Scientist: The target is a DUF3606 domain-containing protein from Luteibacter anthropi.

Target sequence: MNVVGINTTDLSKIRIDINQATDLRYWMRNLGVTAHELCLAVAAAGDVPTDVRAEIRRRRRMFAPDRA

Starting nanobody, numbered sequentially: EVQLQASGGGLVQAGGSLRLSCAASGRTFDTNIMAWFRQAPGKEREFVTAILLAISKASYTDSVKGRFTISRDNAKNTVYLEMNSLKPEDTAVYYCATSRYFDSSSYTRPSSYDYWGQGTQVTVSS

Predicted starting complex, target first:
Amino acid sequence: MNVVGINTTDLSKIRIDINQATDLRYWMRNLGVTAHELCLAVAAAGDVPTDVRAEIRRRRRMFAPDRA
Amino acid sequence: EVQLQASGGGLVQAGGSLRLSCAASGRTFDTNIMAWFRQAPGKEREFVTAILLAISKASYTDSVKGRFTISRDNAKNTVYLEMNSLKPEDTAVYYCATSRYFDSSSYTRPSSYDYWGQGTQVTVSS
């Protein structure tokens, strides 16, 4: 049985680490964004997932076709 | 859609151990978090533990910390719950659940999960 080491943490306080490849891929999937979009959102909003999600939503509203 | 199959329940004496399995099939791309909930007779389903799959981070409800361990098999779409030092109050039907989306403010609520397995009965006798 190939069991991966599991880090116990408080998932309510989890942070995004775009410098770890597995984190980058996970959060791209979870948030439905490209790596570029994720990196821009983290640069603008920090590494808290709820803040990053809000920033992604803000950027998408700003560039929506009805507003271009 | 995702199908989940929970197994490994049974009858065990207090202080004993069991290992539950939850196997996922179908659109496993839609599985980003997997969780175990349990429901004792006459009670609401309650959160036990969850794992964020690809990054292997997990959280536990306080009453099981140090006794239960969630893990995953990288070669399979399977999550395990190893239960040690079992107590009669752990008696419940255990359900596995999964979602494509993780939300740090709501992951302990059953309503946050899109796919549910059939329950597996765990009975701990004194």

Colleague: All structures and binding outcomes here are computed predictions rather than measurements.

Scientist: Take L52K, K57L and F102S. In the binder's CDR2, Leu52 touches target Leu11 and Tyr26, and Lys57 touches Thr9. CDR3's Phe102 meets target Leu11, Ile14 and Trp27, and its backbone hydrogen-bonds to Asn30.

Colleague: This variant underperforms the start in silico and has no reliable docking arrangement. Replacing two hydrophobic contact residues with polar ones probably contributes.

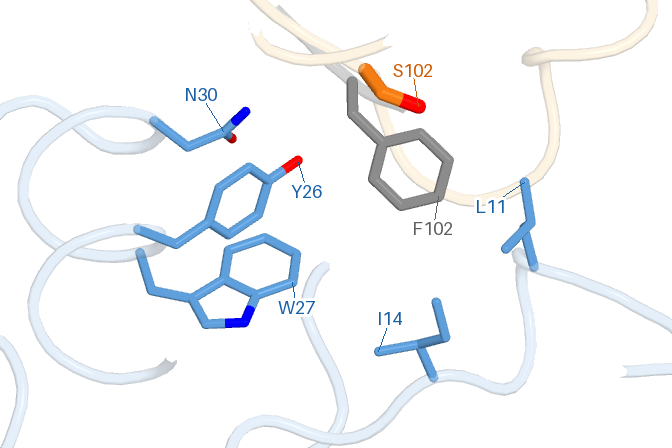
F102S beside target Leu11, Ile14, Trp27 and Asn30, with old side chain gray, new orange and target residues blue. Here and below, any dashes link polar atoms that lie close in one sampled model; the description keeps to bonds found in a majority of the models.

Scientist: What about N32D and Y101K? CDR1's Asn32 hydrogen-bonds to target Tyr26 and Arg29, while CDR3's Tyr101 grazes Asn30.

Colleague: The variant is far more likely to bind, by the model, and becomes the incumbent, the design to beat. Asp32 bonds to target Tyr26, Lys101 to Asn30's backbone, and binder Ser59 to Thr9's backbone. These polar contacts may outweigh the bonds lost to target Arg29, though neither substitution is isolated.

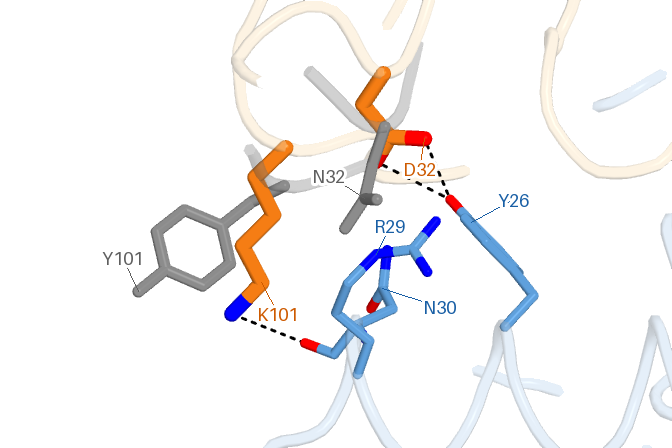
N32D and Y101K near target Tyr26, Arg29 and Asn30.

Scientist: And S59V with Y107F? Besides that Thr9 bond, binder Ser59 touches target Leu11. CDR3's Tyr107 lies against Leu11 and Ser12.

Colleague: They are predicted to be very harmful. Val59 meets target Ile14, Phe107 keeps only Leu11, and the binder shifts. Its Lys57 gains a salt bridge to target Asp23, but Ser56 loses its backbone bond to Asn7. The deleted hydroxyls may help hold the original alignment.

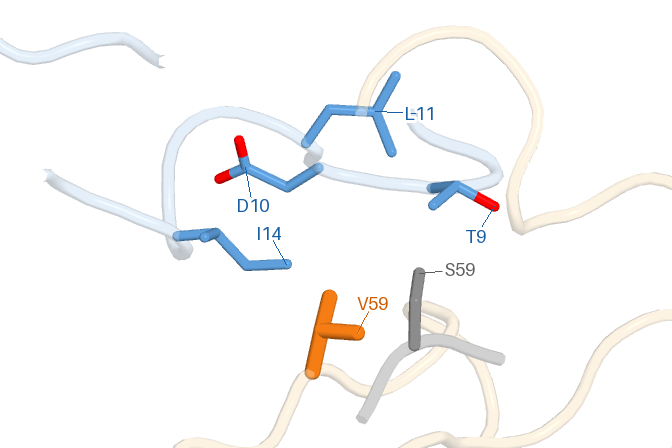
S59V near target Thr9, Leu11 and Ile14.

Scientist: How do S56N and K101Y fare? Binder Ser56 touches target Ile6 and pairs with Asn7's backbone, while Lys101 holds Asn30.

Colleague: Together they are predicted to be harmless, about level with the incumbent, which stays. Asn56 keeps the pairing and adds target Val4, while Tyr101 touches Asn30 without bonding. Either the lysine's bond matters little or Asn56 compensates.

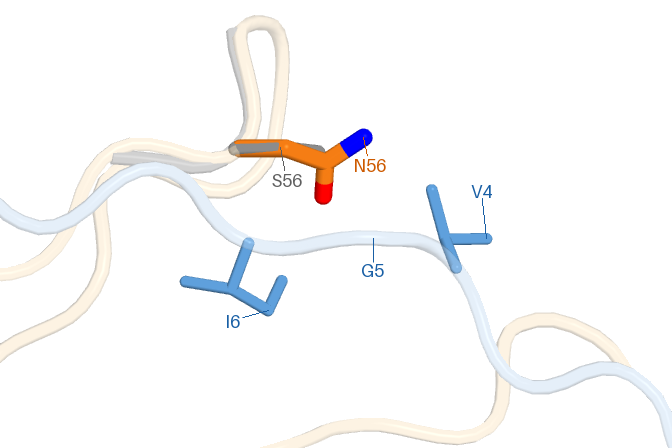
S56N near target Val4, Gly5 and Ile6.

Scientist: Consider I51F and L52M in CDR2. The incumbent's Ile51 rests against target Ile6, and its Leu52 against Tyr26.

Colleague: That variant underperforms in silico. Phe51 retains target Ile6, and Met52 reaches Leu11 and Ile14 as well as Tyr26. The contacts don't explain the decline, and touching more residues need not mean fitting better.

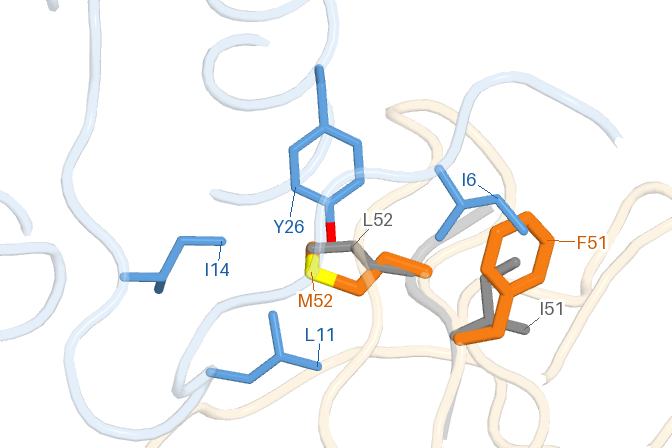
L52M and I51F near target Ile6, Leu11, Ile14 and Tyr26.

Scientist: What of K57R and F102L? Binder Lys57 touches target Thr9, and Phe102 sits against Leu11, Ile14 and Trp27.

Colleague: By the model, this variant is much less likely to bind, and its placement is uncertain. Both substitutions preserve chemical class, but leucine may be unable to cover the hydrophobic patch as a flat ring does. Arginine could also contribute.

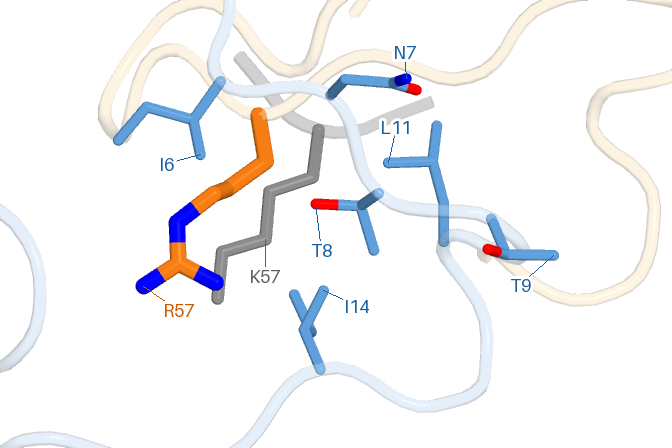
K57R near target Asn7, Thr8 and Thr9.

Scientist: Suppose we combine I51N, L52M and I55V. Binder Ile51 contacts target Ile6, while Leu52 and Ile55 contact Tyr26.

Colleague: The combination is predicted to be harmful. Asn51 only brushes target Ile6, Met52 again spreads to Leu11 and Ile14, and Val55 keeps Tyr26. Lost hydrophobic contact at 51 is a plausible cost, although methionine is common to this decline and the earlier one.

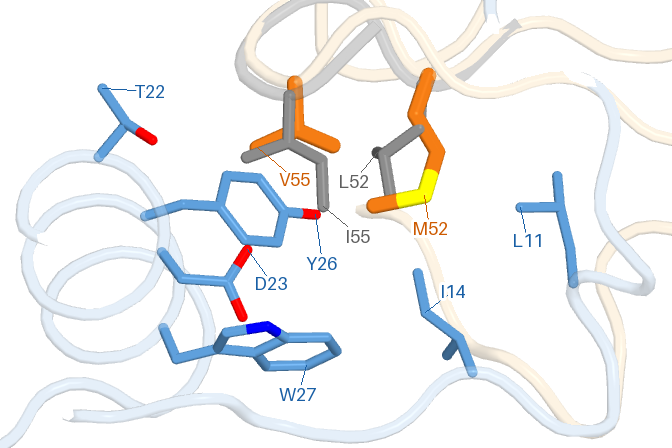
L52M and I55V near target Leu11, Ile14 and Tyr26.

Scientist: How about A58P and K101G? Binder Ala58 forms backbone hydrogen bonds with target Asn7 and Thr9, and Lys101 bonds to Asn30.

Colleague: The variant underperforms badly in silico. Pro58 merely skims the target and Gly101 has no lasting contact. Binder Ser56 loses its pairing with Asn7, and Asp103 its salt bridge to target Arg53. Proline lacks a backbone amide hydrogen, so it probably disrupts the strand pairing.

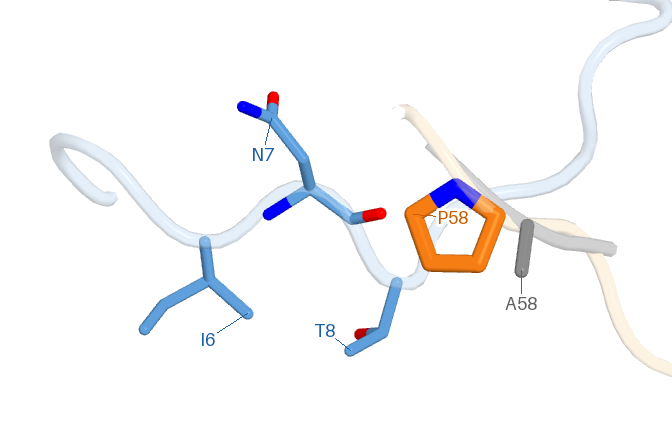
A58P near target Ile6, Asn7 and Thr8.

Scientist: And L52Y with A58M? Binder Leu52 touches target Tyr26, and Ala58 pairs with Asn7 and Thr9.

Colleague: These are predicted to be strongly harmful, leaving no dependable pose. Both side chains grow, so crowding beside the paired strands is a possible cause.

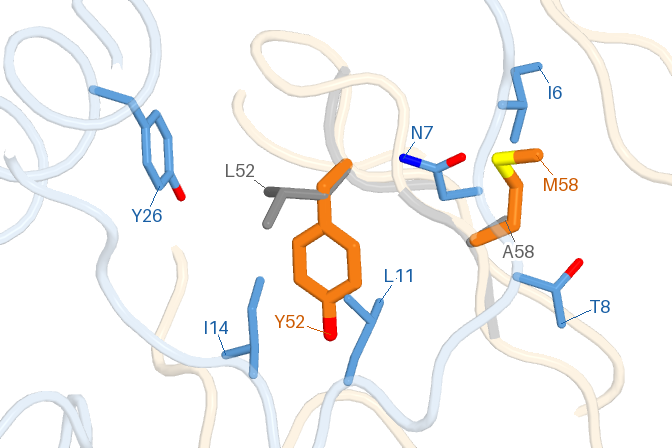
A58M and L52Y, overlaid on the earlier design's pose, near target Ile6, Asn7, Leu11 and Tyr26.

Scientist: What happens with F29D, S56N and S105L? CDR1's Phe29 now has no stable contact, Ser56 pairs with target Asn7, and CDR3's Ser105 grazes Arg53.

Colleague: This variant outperforms the incumbent in silico and replaces it. Asp29's backbone bonds to target Arg29, Asn56 keeps the pairing, and Leu105 rests against Thr50 in a target helix. The added contacts may explain the gain, but the credit can't be divided.

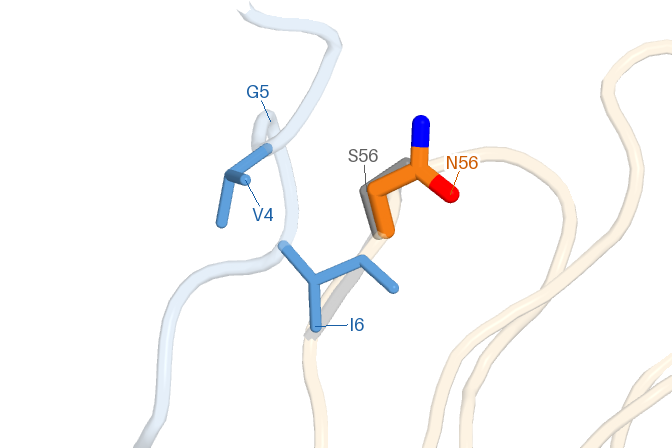
S56N beside target Val4, Gly5 and Ile6.

Scientist: Then N56Y, S59T and Y107V? Binder Asn56 pairs with target Asn7, Ser59 bonds to Thr9, and Tyr107 covers Leu11 and Ser12, now bonding to Ser12's backbone.

Colleague: They make binding far less likely, by the model. Tyr56 and Thr59 preserve their predecessors' contacts, whereas Val107 keeps target Leu11 alone. That points tentatively to valine, which is short and has no side-chain hydrogen-bonding group.

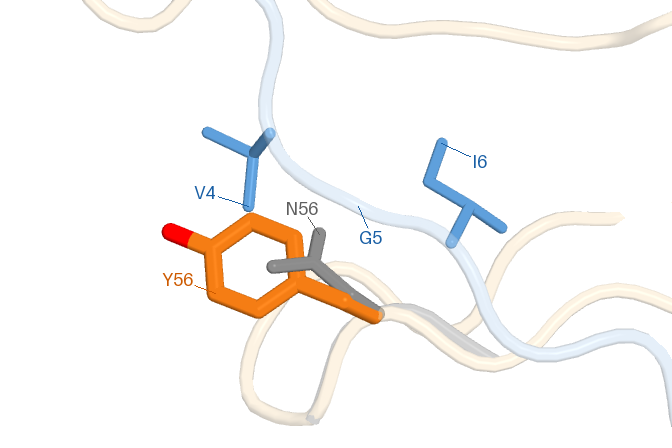
N56Y near target Val4, Gly5 and Ile6.

Scientist: What about D103N and Y107H? The incumbent's Asp103 only brushes target Arg53, and Tyr107 holds the Leu11 and Ser12 loop.

Colleague: In silico, the pair underperforms. Asn103 loses touch with the target, and His107 meets both loop residues without the hydrogen bond. Binder Ser59 also loses its Thr9 bond. Histidine's shorter reach or the missing negative charge could be responsible.

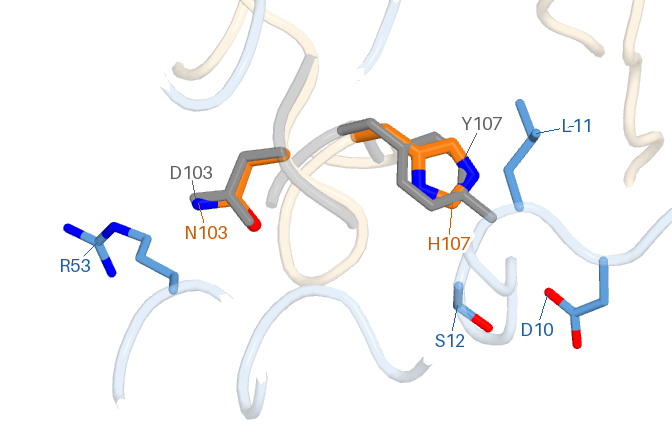
Y107H and D103N near target Leu11, Ser12 and Arg53.

Scientist: Consider D32E and Y107R. Binder Asp32 hydrogen-bonds to target Tyr26, and Tyr107 to Ser12's backbone.

Colleague: The prediction is that they are very harmful, and the model cannot place the binder with confidence. Glutamate may overshoot its partner, and flexible arginine may be a poor replacement for a ring against target Leu11.

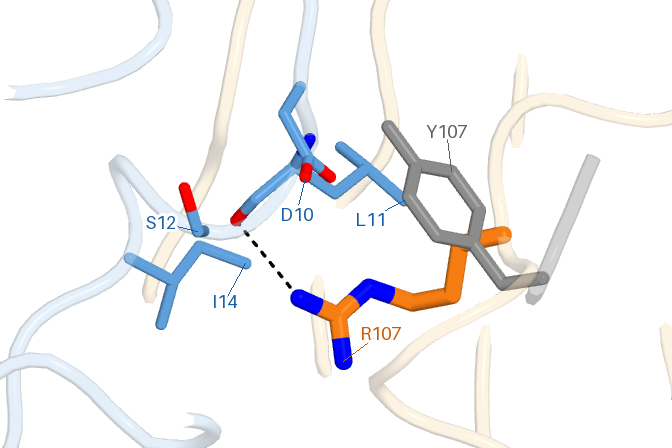
Y107R near target Asp10, Leu11 and Ser12.

Scientist: How do D32N and F102Y do? Binder Asp32 bonds to target Tyr26, and Phe102 occupies the Leu11, Ile14 and Trp27 patch.

Colleague: The variant falls far short of the incumbent, underperforming in silico with no trustworthy pose. Asn32 docks in the starting design, which casts suspicion on bringing a hydroxyl into the hydrophobic patch. Losing aspartate may cost something too.

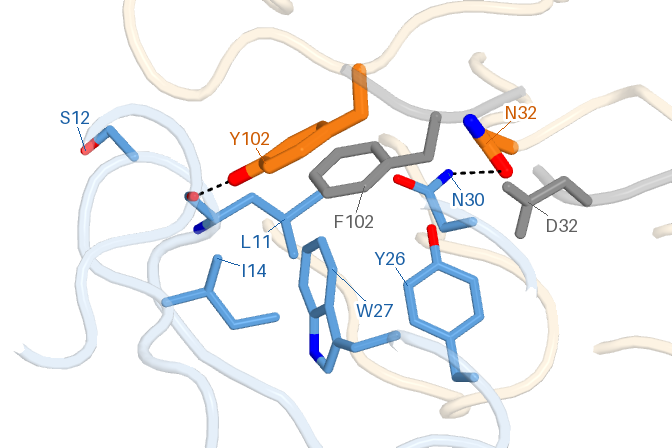
F102Y and D32N near target Leu11, Ile14, Tyr26 and Trp27.

Scientist: And A54I, I55N and S59T? Binder Ala54 and Ile55 lie against target Tyr26, while Ser59 bonds to Thr9.

Colleague: By the model, the variant is far less likely to bind, and its docking is unresolved. Thr59 keeps its bond in an earlier variant, so added bulk at 54 or polarity at 55 seems the likelier problem.

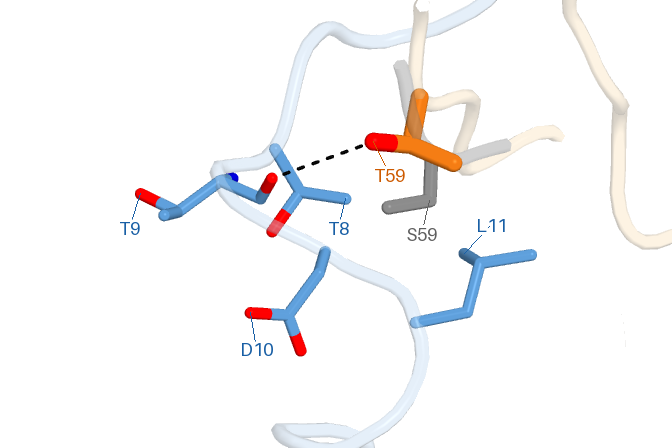
S59T near target Thr8, Thr9 and Leu11.

Scientist: What of D29E, D30L and F102I? The binder's Asp29 backbone bonds to target Arg29, its Asp30 grazes that arginine, and Phe102 contacts the hydrophobic patch.

Colleague: These are predicted to be severely harmful, again without a credible pose. Every variant replacing Phe102 shares that result, suggesting its ring matters, although other substitutions always accompany the change.

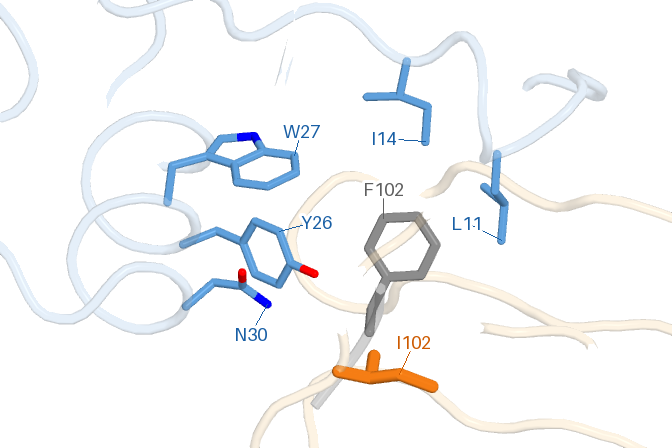
F102I near target Leu11, Ile14 and Trp27.

Scientist: Take I55L and S112G. Binder Ile55 touches target Tyr26, and CDR3's Ser112 makes no sustained contact.

Colleague: The pair is predicted to be helpful, giving a new incumbent. Leu55 meets Thr22, Asp23 and Tyr26 along the target helix, perhaps because branching farther from the backbone suits that surface. Gly112 stays clear of the target, though it could affect the loop's shape.

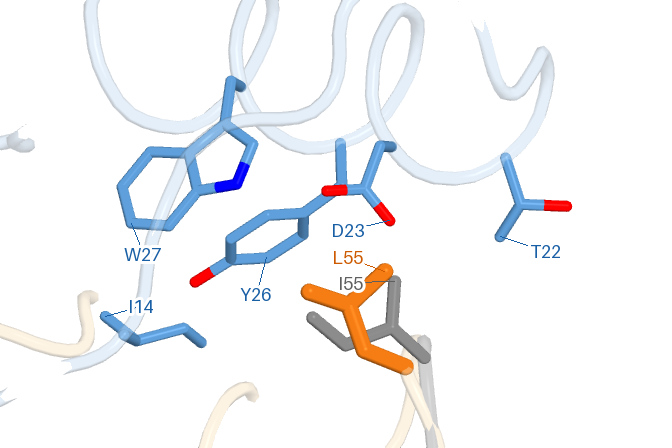
I55L near target Thr22, Asp23 and Tyr26.

Scientist: And L55V with K101N? Binder Leu55 has those helix contacts, and Lys101 bonds to target Asn30's backbone.

Colleague: This variant is less likely to bind, by the model. Val55 retains only target Tyr26, while Asn101 hydrogen-bonds to Asn30 but loses the lysine's backbone contact. Both shorter side chains plausibly give up useful reach.

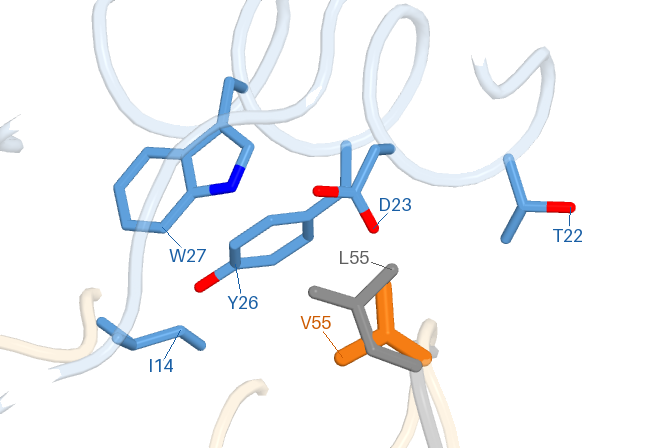
L55V near target Thr22, Asp23 and Tyr26.

Scientist: Which design comes out best overall?

Colleague: The incumbent carrying F29D, N32D, I55L, S56N, Y101K, S105L and S112G. It far outperforms the start in silico, with a confidently predicted interface.

Final sequence: EVQLQASGGGLVQAGGSLRLSCAASGRTDDTDIMAWFRQAPGKEREFVTAILLALNKASYTDSVKGRFTISRDNAKNTVYLEMNSLKPEDTAVYYCATSRKFDSLSYTRPSGYDYWGQGTQVTVSS

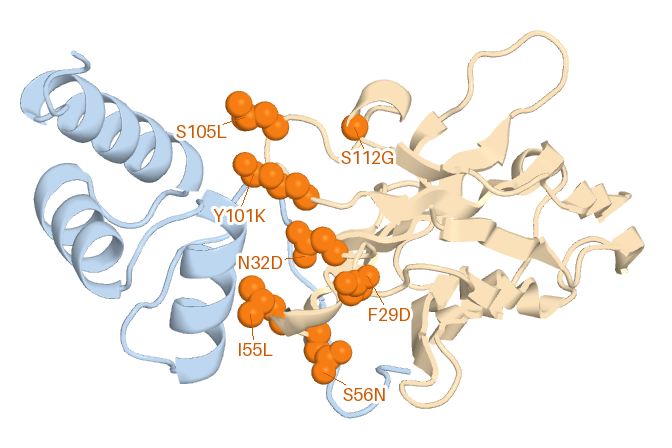
The final complex, with target pale blue, binder pale orange and side chains differing from the start as orange spheres.

Scientist: So what does this target want from a binder?

Colleague: Since substitutions come in groups, individual preferences are inferences. The predictions favor a CDR2 whose backbone pairs with target Asn7 and Thr9 through positions 56 and 58. Position 56 accepts serine or asparagine, while small Ala58 and Ser59's hydroxyl appear to suit the pairing. Beside them, binder Ile51 covers target Ile6, and Leu52, Ala54 and Leu55 give Tyr26 a hydrophobic surface, with Asp32 supplying a hydrogen bond.

In CDR3, they favor Phe102 against target Leu11, Ile14 and Trp27, and Tyr107 for both ring contact and hydrogen bonding at Leu11 and Ser12. Lys101 at target Asn30 and Leu105 at Thr50 belong to improved variants, with less certain roles.

They disfavor proline at 58, extra bulk at 52, 54 or 58, polar replacements for CDR2's hydrophobic residues, and even conservative changes to Phe102 or Tyr107.